Designing a minibinder against a gammaproteobacterial hydrolase

The target is a hydrolase from Gammaproteobacteria, possibly one domain of it: MRYRLIAFDLDGTLLNRNKQILPESLTAIRQMQDMGCRIMLVTGRSHREAYAYYQTLALTEPMICCNGSYIYQPAQQQILHPLPLTHLQTEKNTGAGISA

The starting design is an 84-residue minibinder: GSSQARDVRRYRRIEELLAQTGEPVLKFFRRNKKGEYRGLVFDPDDPNKALKATFDVKSGKLSVAEDDPFDIDSVPPALAAEDQ

Modelled complex:
């Protein structure tokens, strides 16, 4: 299969309005794992808020937390902070970026 | 330099992080009332174009619209609506 890495949002995607995992979401993730896909969470929640969901979904990839503010690696219990959100993220046309 | 300019840059950070994987990523960010998961394919070799993706749990079918590229300025707001 051409697409092997799948990312899911939690709220509004995998969870119902009561913040419970939809049975369909568990089925969907299992179906994709059976096809050989690796599944990541991408969430506005912190790793502390998301971890119980991560465990229930039986995931093994890192999580993107707080809308990209950091990456959490649960197996290493390690937080990685990507580039700062200030001026260094404007490498496109308007910002001229540092990499320009 | 106002805080508004900084806020506009923030919404693209997740796509940039996914591009660092070095491979195409399907990101599902919505589930509609029909039970379909909807998302975008982000290709690190073409980061300004994203294809629409749908996964239907009932059929087990993953669909990618290769002839429907996504412009970053055309985020589909209807897919962001809350479902019951």
């Amino acid at each position: 299969m051409r697409y092997r890495l799948i990312a899911f949002d939690l709220d509004g995607t995998l969870l119902n309005r009561n913040k419970q995992i939809l049975p369909e979401s568990l089925t969907a993730i299992r179906q994709m794992q059976d096809m050989g896909c690796r599944i990541m969470l991408v969430t506005g929640r912190s790793h502390r808020e998301a971890y119980a969901y991560y465990q229930t979904l039986a995931l093994t990839e890192p999580m993107i937390c707080c809308n990209g503010s950091y990456i959490y690696q649960p197996a290493q219990q390690q937080i990685l902070h990507p580039l700062p959100l200030t001026h260094l993220q404007t490498e496109k046309n308007t910002g001229a970026g540092i990499s320009a | 330099g106002s805080s508004q300019a900084r806020d506009v840059r923030r919404y693209r950070r997740i796509e940039e992080l996914l591009a660092q994987t070095g491979e195409p990523v399907l990101k599902f960010f919505r589930r509609n009332k029909k039970g379909e998961y909807r998302g975008l394919v982000f290709d690190p070799d073409d980061p300004n174009k994203a294809l629409k993706a749908t996964f239907d749990v009932k059929s087990g079918k993953l669909s990618v619209a290769e002839d429907d590229p996504f412009d970053i300025d055309s985020v589909p707001p209807a897919l962001a609506a809350e479902d019951q």

Nothing here is measured in a lab, so every structure and every outcome is a computed prediction.

What happens with V57L/L62R, in a loop and the fourth strand of the binder? Predicted binding is sharply reduced. V57 lay against target E24, T27 and A28, with its backbone hydrogen bonded to Q31, while L62 touched target M1. The mutant has no reliable placement on the target, so neither the bulkier leucine nor the new charge can be singled out. The starting design stays.

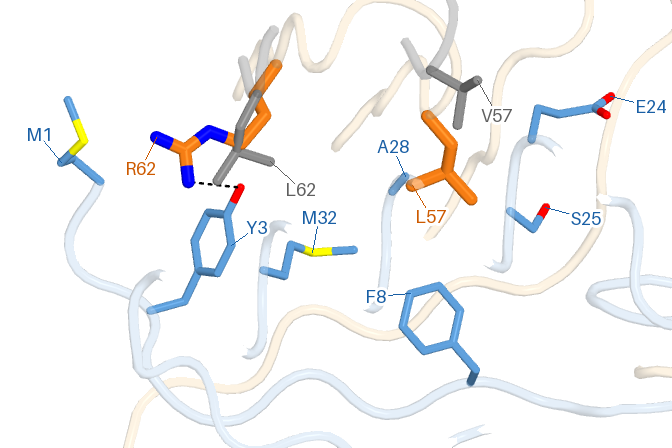
V57L/L62R near target M1, E24 and A28, with old side chains in gray, new ones in orange and target residues in blue. In every panel, a dashed line is a polar contact in that particular model; a bond that most other predictions lack is treated as absent in the text.

How does L17R/T21F, in the binder's first helix, compare? It comes out ahead in the prediction and becomes the best design so far. The binder shifts, and R17 keeps the leucine's contacts with target I64 and G68, trades P82 for I71, and hydrogen bonds to the backbone of target G68, S69 and H81. Arginine plausibly suits this spot because it has both a greasy stem and a polar tip. F21 keeps the threonine's contact with target L5 and also reaches M40, another hydrophobic partner. Either mutation could supply the gain, and both are carried forward.

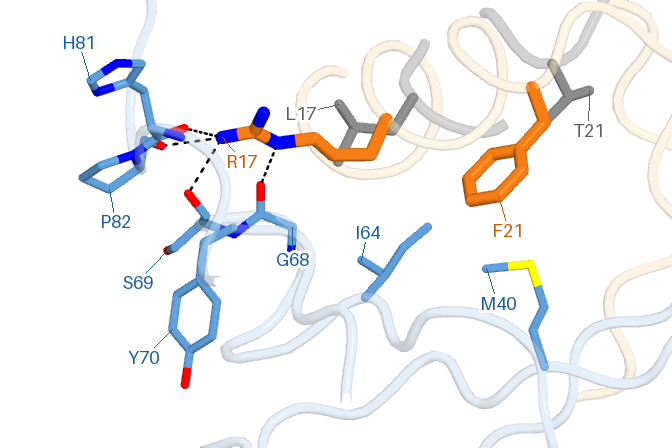
L17R/T21F with target M40, I64, G68, S69 and H81.

What about E23S/Y37W, in the loop after that helix and the binder's second strand? Predicted binding is reduced, and the pair is dropped. E23 rested on target L5 and formed a salt bridge with R38, whereas serine makes no lasting contact. Y37 lay against target F8, T13, S25 and A28 and hydrogen bonded to S25. Tryptophan reaches further hydrophobic residues, target L14, I29 and M32, but gives up that bonding. The extra packing seems not to offset what the pair loses.

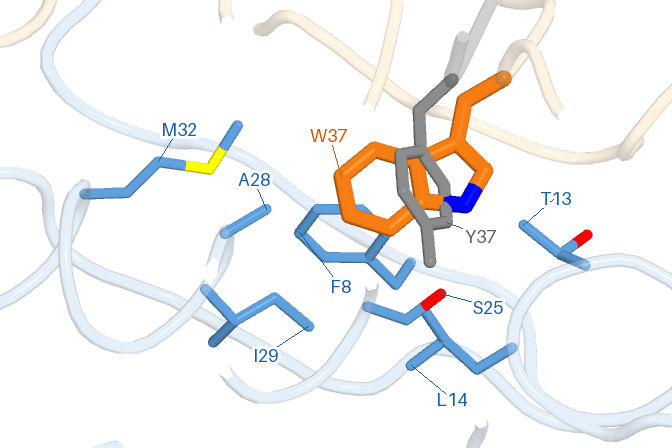
Y37W among target F8, L14, S25, I29 and M32.

Where does Q20F/F28K, in the binder's first helix and first strand, lead? This design falls far behind in the prediction and is discarded. Q20 only grazed target I71, but F28 nestled against target I6, F8 and M32 while its backbone paired with A7 and D9. No dependable complex emerges for the mutant. A charged lysine in that hydrophobic patch is the likelier cause, though Q20F may contribute.

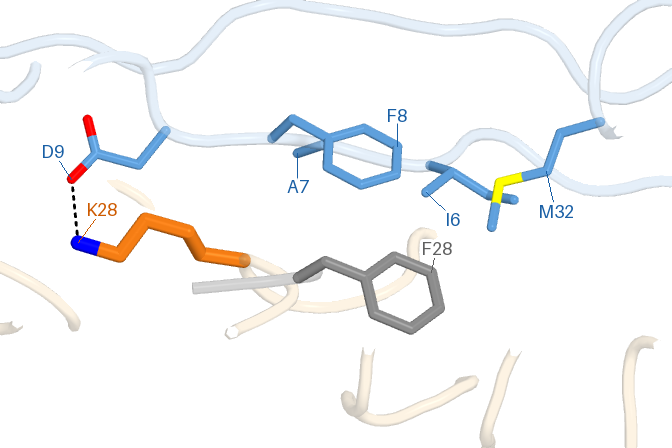
F28K beside target I6, F8 and M32.

What follows from F29Y/F55A, in the binder's first and third strands? The pair is predicted to destabilize the complex greatly and is not kept. Y29 preserves the backbone hydrogen bond to target T13. F55, however, covered target A28, Q31 and M32, and alanine only brushes M32. Binder F28 also loses M32, so removing the ring may loosen a whole hydrophobic cluster.

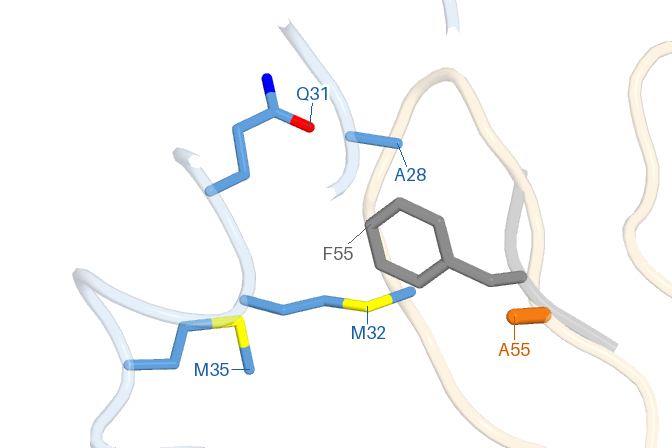
F55A facing target A28, Q31 and M32.

How does the binder fare with R30L/Y37F, in its first and second strands? It comes out behind in the prediction, leaving the best design so far in place. L30 keeps the hydrogen bond to target T13, which needs only backbone atoms. F37 still sits against target F8, T13 and S25 and adds L14, but it leaves A28 and has no hydroxyl to offer S25. That loss may matter, although the arginine is removed at the same time.

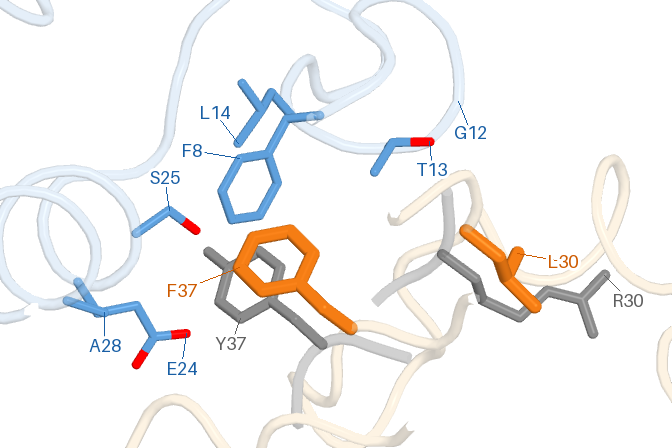
R30L/Y37F near target F8, T13, L14 and S25.

What does R17D/F28L do? Predicted binding is greatly reduced, and neither mutation stays. D17 still touches target I64, G68 and I71, but an aspartate cannot donate hydrogen bonds to backbone carbonyls as the arginine could. L28 holds target I6 and F8 while losing M32 and the backbone pairing with D9. Both sites give something up, so the cost cannot be assigned to one.

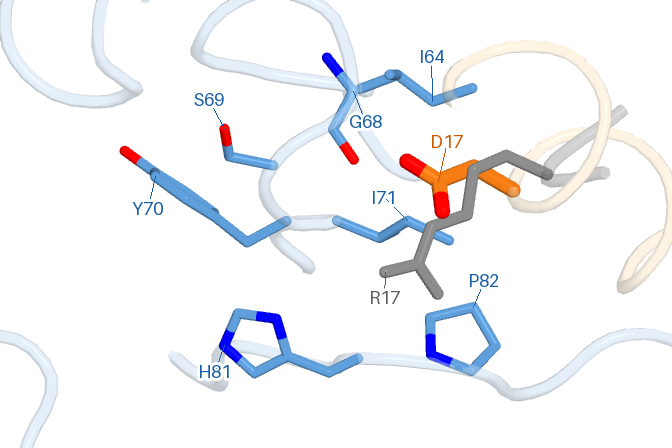
R17D beside target I64, G68, S69, I71 and H81.

And R13Y/R17N, a turn apart on the binder's first helix? The prediction puts this design behind, and it is set aside. Position 13 moves from target G68 to L88. N17 touches only target P82, without the arginine's backbone hydrogen bonds or its packing against I64, G68 and I71. A short polar side chain probably fills this partly hydrophobic site poorly.

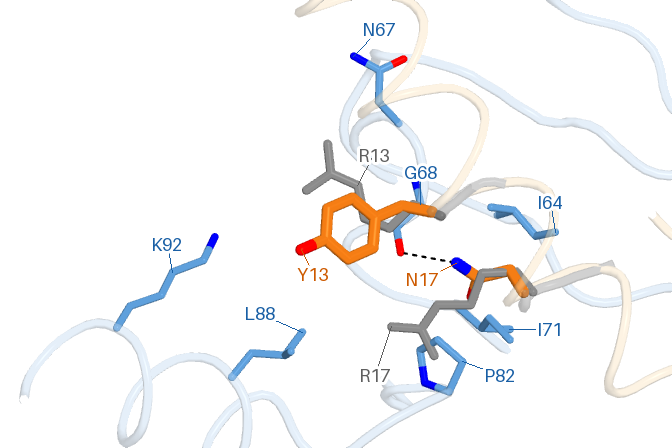
R13Y/R17N with target I64, G68, I71, P82 and L88.

What is the effect of R17I/F55Y? Predicted binding is essentially unchanged, so the best design so far stands. I17 lacks the arginine's hydrogen bonds but lies against target I64, G68, I71 and P82. Y55 keeps the ring's contacts with target A28, Q31 and M32 and adds a hydrogen bond to Q31. Hydrophobic bulk may be enough at position 17, or a loss there may be offset at 55.

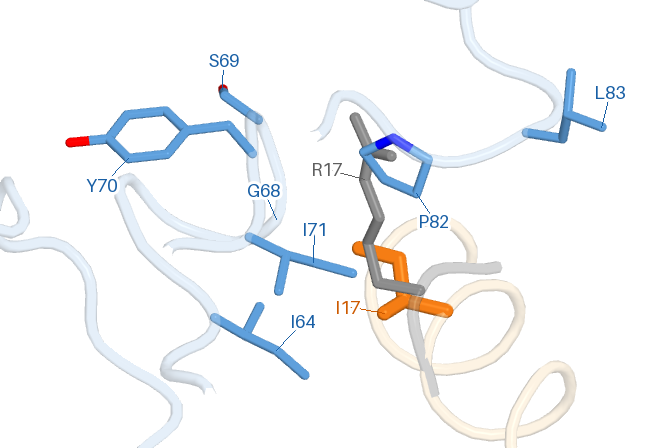
R17I against target I64, G68, I71 and P82.

How does Q20L/Y37L turn out? It comes out about level in the prediction and is not adopted. L20 touches target H81, where the glutamine only grazed I71. L37 keeps target F8 and T13 but loses S25 and A28. The binder also shifts, and its R13 and R31 find new hydrogen bonds to the target backbone, which may compensate. The bonds from Y37 to target S25 thus appear dispensable in at least this setting.

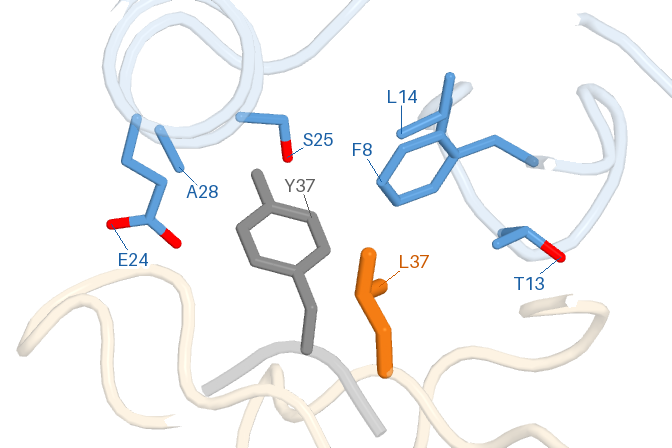
Y37L near target F8, T13, S25 and A28.

What happens with V41E/V57L, in the binder's second strand and a later loop? The prediction shows a large loss of binding, and the pair is rejected. V41 rested on target Y3, and V57 on target T27 and A28, but the mutant cannot be placed with any certainty. Both designs containing V57L have now behaved this way, which casts suspicion on leucine there. Each also puts a charge in place of a hydrophobic residue, however, so the cause stays open.

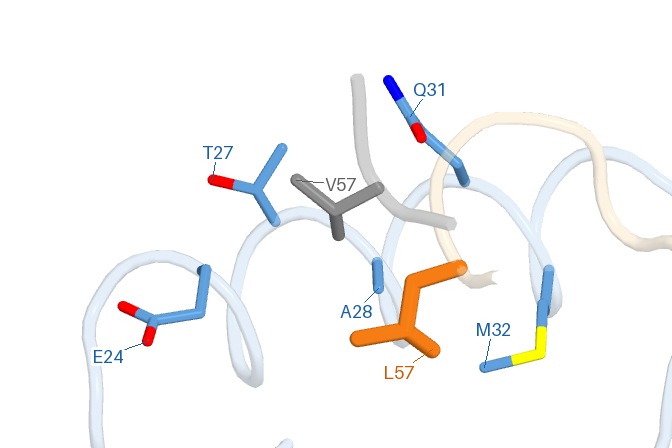
V57L beside target T27, A28 and Q31.

What about L26K/F28L, both in the binder's first strand? The complex is predicted to be strongly destabilized, so these mutations are dropped. L26 lay against target Y3 and I6 and paired its backbone with L5 and A7, but lysine holds no stable contact. L28 leaves target I6, F8 and M32 for A7, D9 and V42, while binder F29 takes over the contact with I6 and pairs with A7. The strand appears to slip out of register, perhaps because its hydrophobic side chains no longer match the target's.

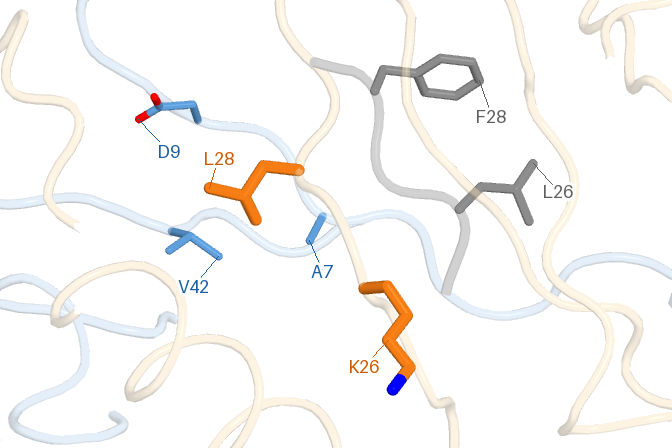
L26K/F28L with target A7, D9 and V42, the old binder being laid onto the new pose.

How does I14L/F55H, in the binder's first helix and third strand, compare? It finishes far behind in the prediction and goes no further. L14 touches target V42 and N67 just as isoleucine did, although the nearby binder R10 and R13 lose contacts. H55 keeps only target M32, giving up A28 and Q31. The smaller, more polar ring may cover this patch poorly, but the change in the helix could share the cost.

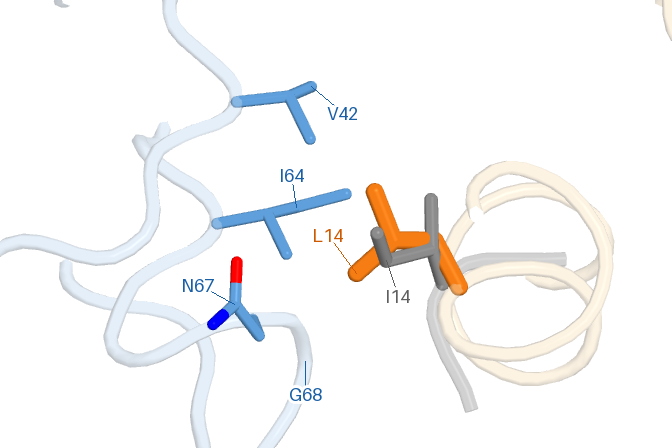
I14L near target V42 and N67.

What does K27W/V57P, in the binder's first strand and a loop, bring? Predicted binding is improved, and this becomes the best design so far. K27 touched target A7 and V42 and formed a salt bridge with D9. Tryptophan lies against the same residues and hydrogen bonds to D9, so it offers a broad nonpolar face along with a polar link. P57 touches target E24 in place of the valine's T27, A28 and Q31, and may stiffen the loop. Binder R17 loses its bonds to target S69 and H81, yet the pair gains overall, and both mutations are kept.

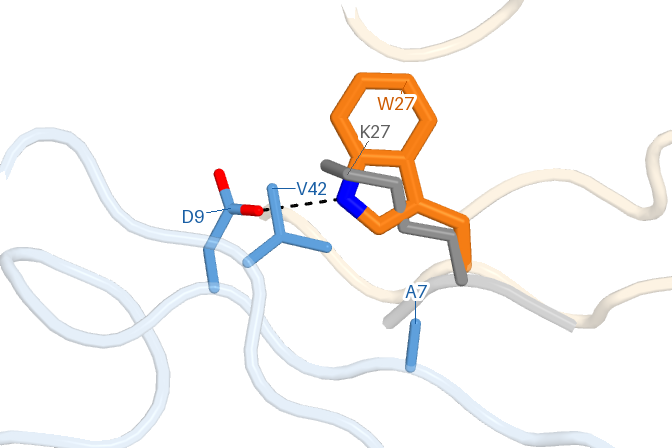
K27W against target A7, D9 and V42.

Where does F29Y/Y37V leave the design? Behind in the prediction, so it is not carried forward. Y29 keeps the backbone bond to target T13 but loses the contact with D9, as does binder W27. V37 only skims target T13, where tyrosine touched F8, T13, L14 and S25. Valine is probably too short for this site, though F29Y has not been tried alone.

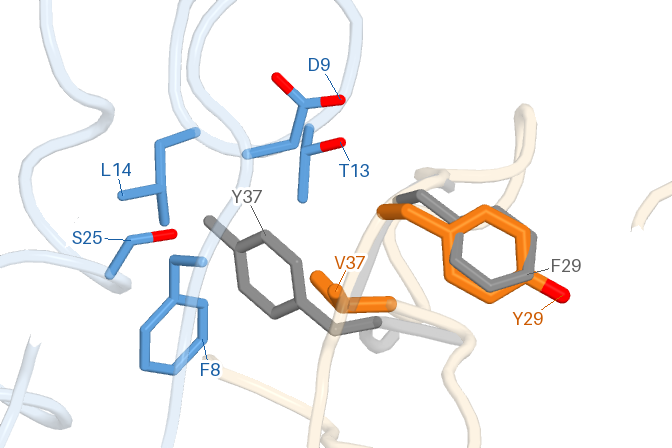
F29Y/Y37V with target F8, D9, T13, L14 and S25.

What comes of F55Y/P77A, in the binder's third strand and second helix? The pair is predicted to stabilize the complex and becomes the best design so far. Y55 keeps target A28 and M32, reaches I98 and hydrogen bonds to Q31. Across the interface, binder L18 and F21 gain target M40 and L88, while W27 lets go of D9. Position 77 has no lasting target contact before or after. The tyrosine offers the more direct explanation, but it gave no net gain alongside R17I, and an indirect effect of P77A remains possible.

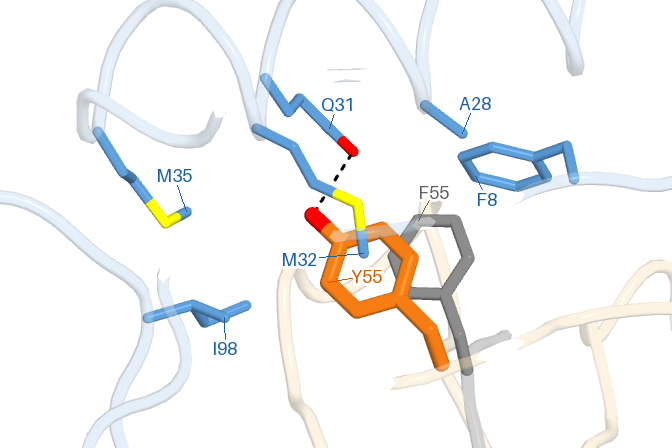
F55Y among target A28, Q31, M32 and I98.

And F29S/L51S, in the binder's first and third strands? Predicted binding stays about the same, and the pair is not adopted. S29 loses the ring's contact with target D9 but retains the backbone bond to T13. L51 only grazed target Y3, and serine makes no persistent contact. These side chains seem to contribute little, though new hydrogen bonds from binder R17, E23 and R31 could mask a loss.

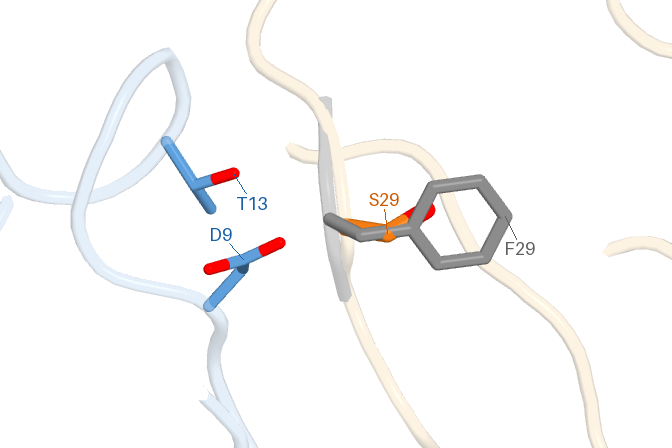
F29S beside target D9 and T13.

The best design overall carries L17R/T21F/K27W/F55Y/V57P/P77A. It comes out far ahead of the start in the prediction, and its interface is modelled with confidence.

Its sequence is: GSSQARDVRRYRRIEERLAQFGEPVLWFFRRNKKGEYRGLVFDPDDPNKALKATYDPKSGKLSVAEDDPFDIDSVPAALAAEDQ

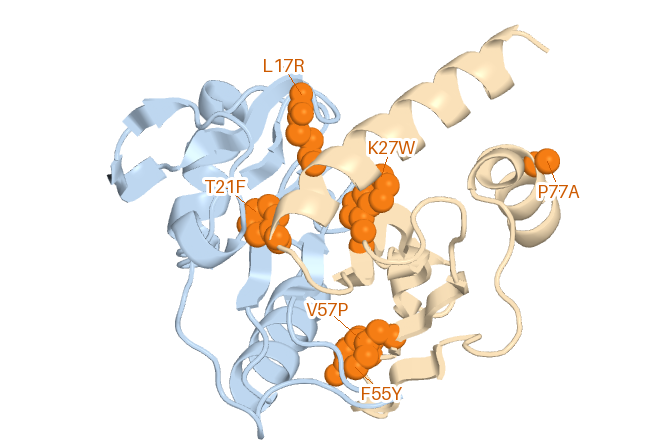
The whole final complex, with the target in pale blue, the binder in pale orange and the side chains that differ from the start as orange spheres.

For this target, the predictions favor a binder strand that pairs with the backbone of target L5, A7 and D9. Binder L26 and F28 face target Y3, I6, F8 and M32, and W27 covers target A7 and V42. Every design that replaces F28, even with leucine, falls far behind, although always alongside another mutation. Binder positions 29 and 30 hold target T13 through their backbones, and 29 tolerates serine.

On one flank, the predictions favor a helix with I14 against target V42, a long or hydrophobic side chain at 17 against target I64, G68 and I71, and phenylalanine at 21 over target L5 and M40. The acidic binder E23 complements target R38. On the other flank, they favor phenylalanine or tyrosine at 55 against target A28 and M32, with tyrosine also bonding to Q31, and valine or proline at 57. Tyrosine at 37, against target F8 and S25, is never bettered, though a design with leucine there draws level.

The predictions argue against aspartate or asparagine at binder position 17, alanine or histidine at 55, leucine at 57, and charges at the hydrophobic positions 26, 28, 41 and 62. Since every round changes two residues, these preferences are inferences from pairs.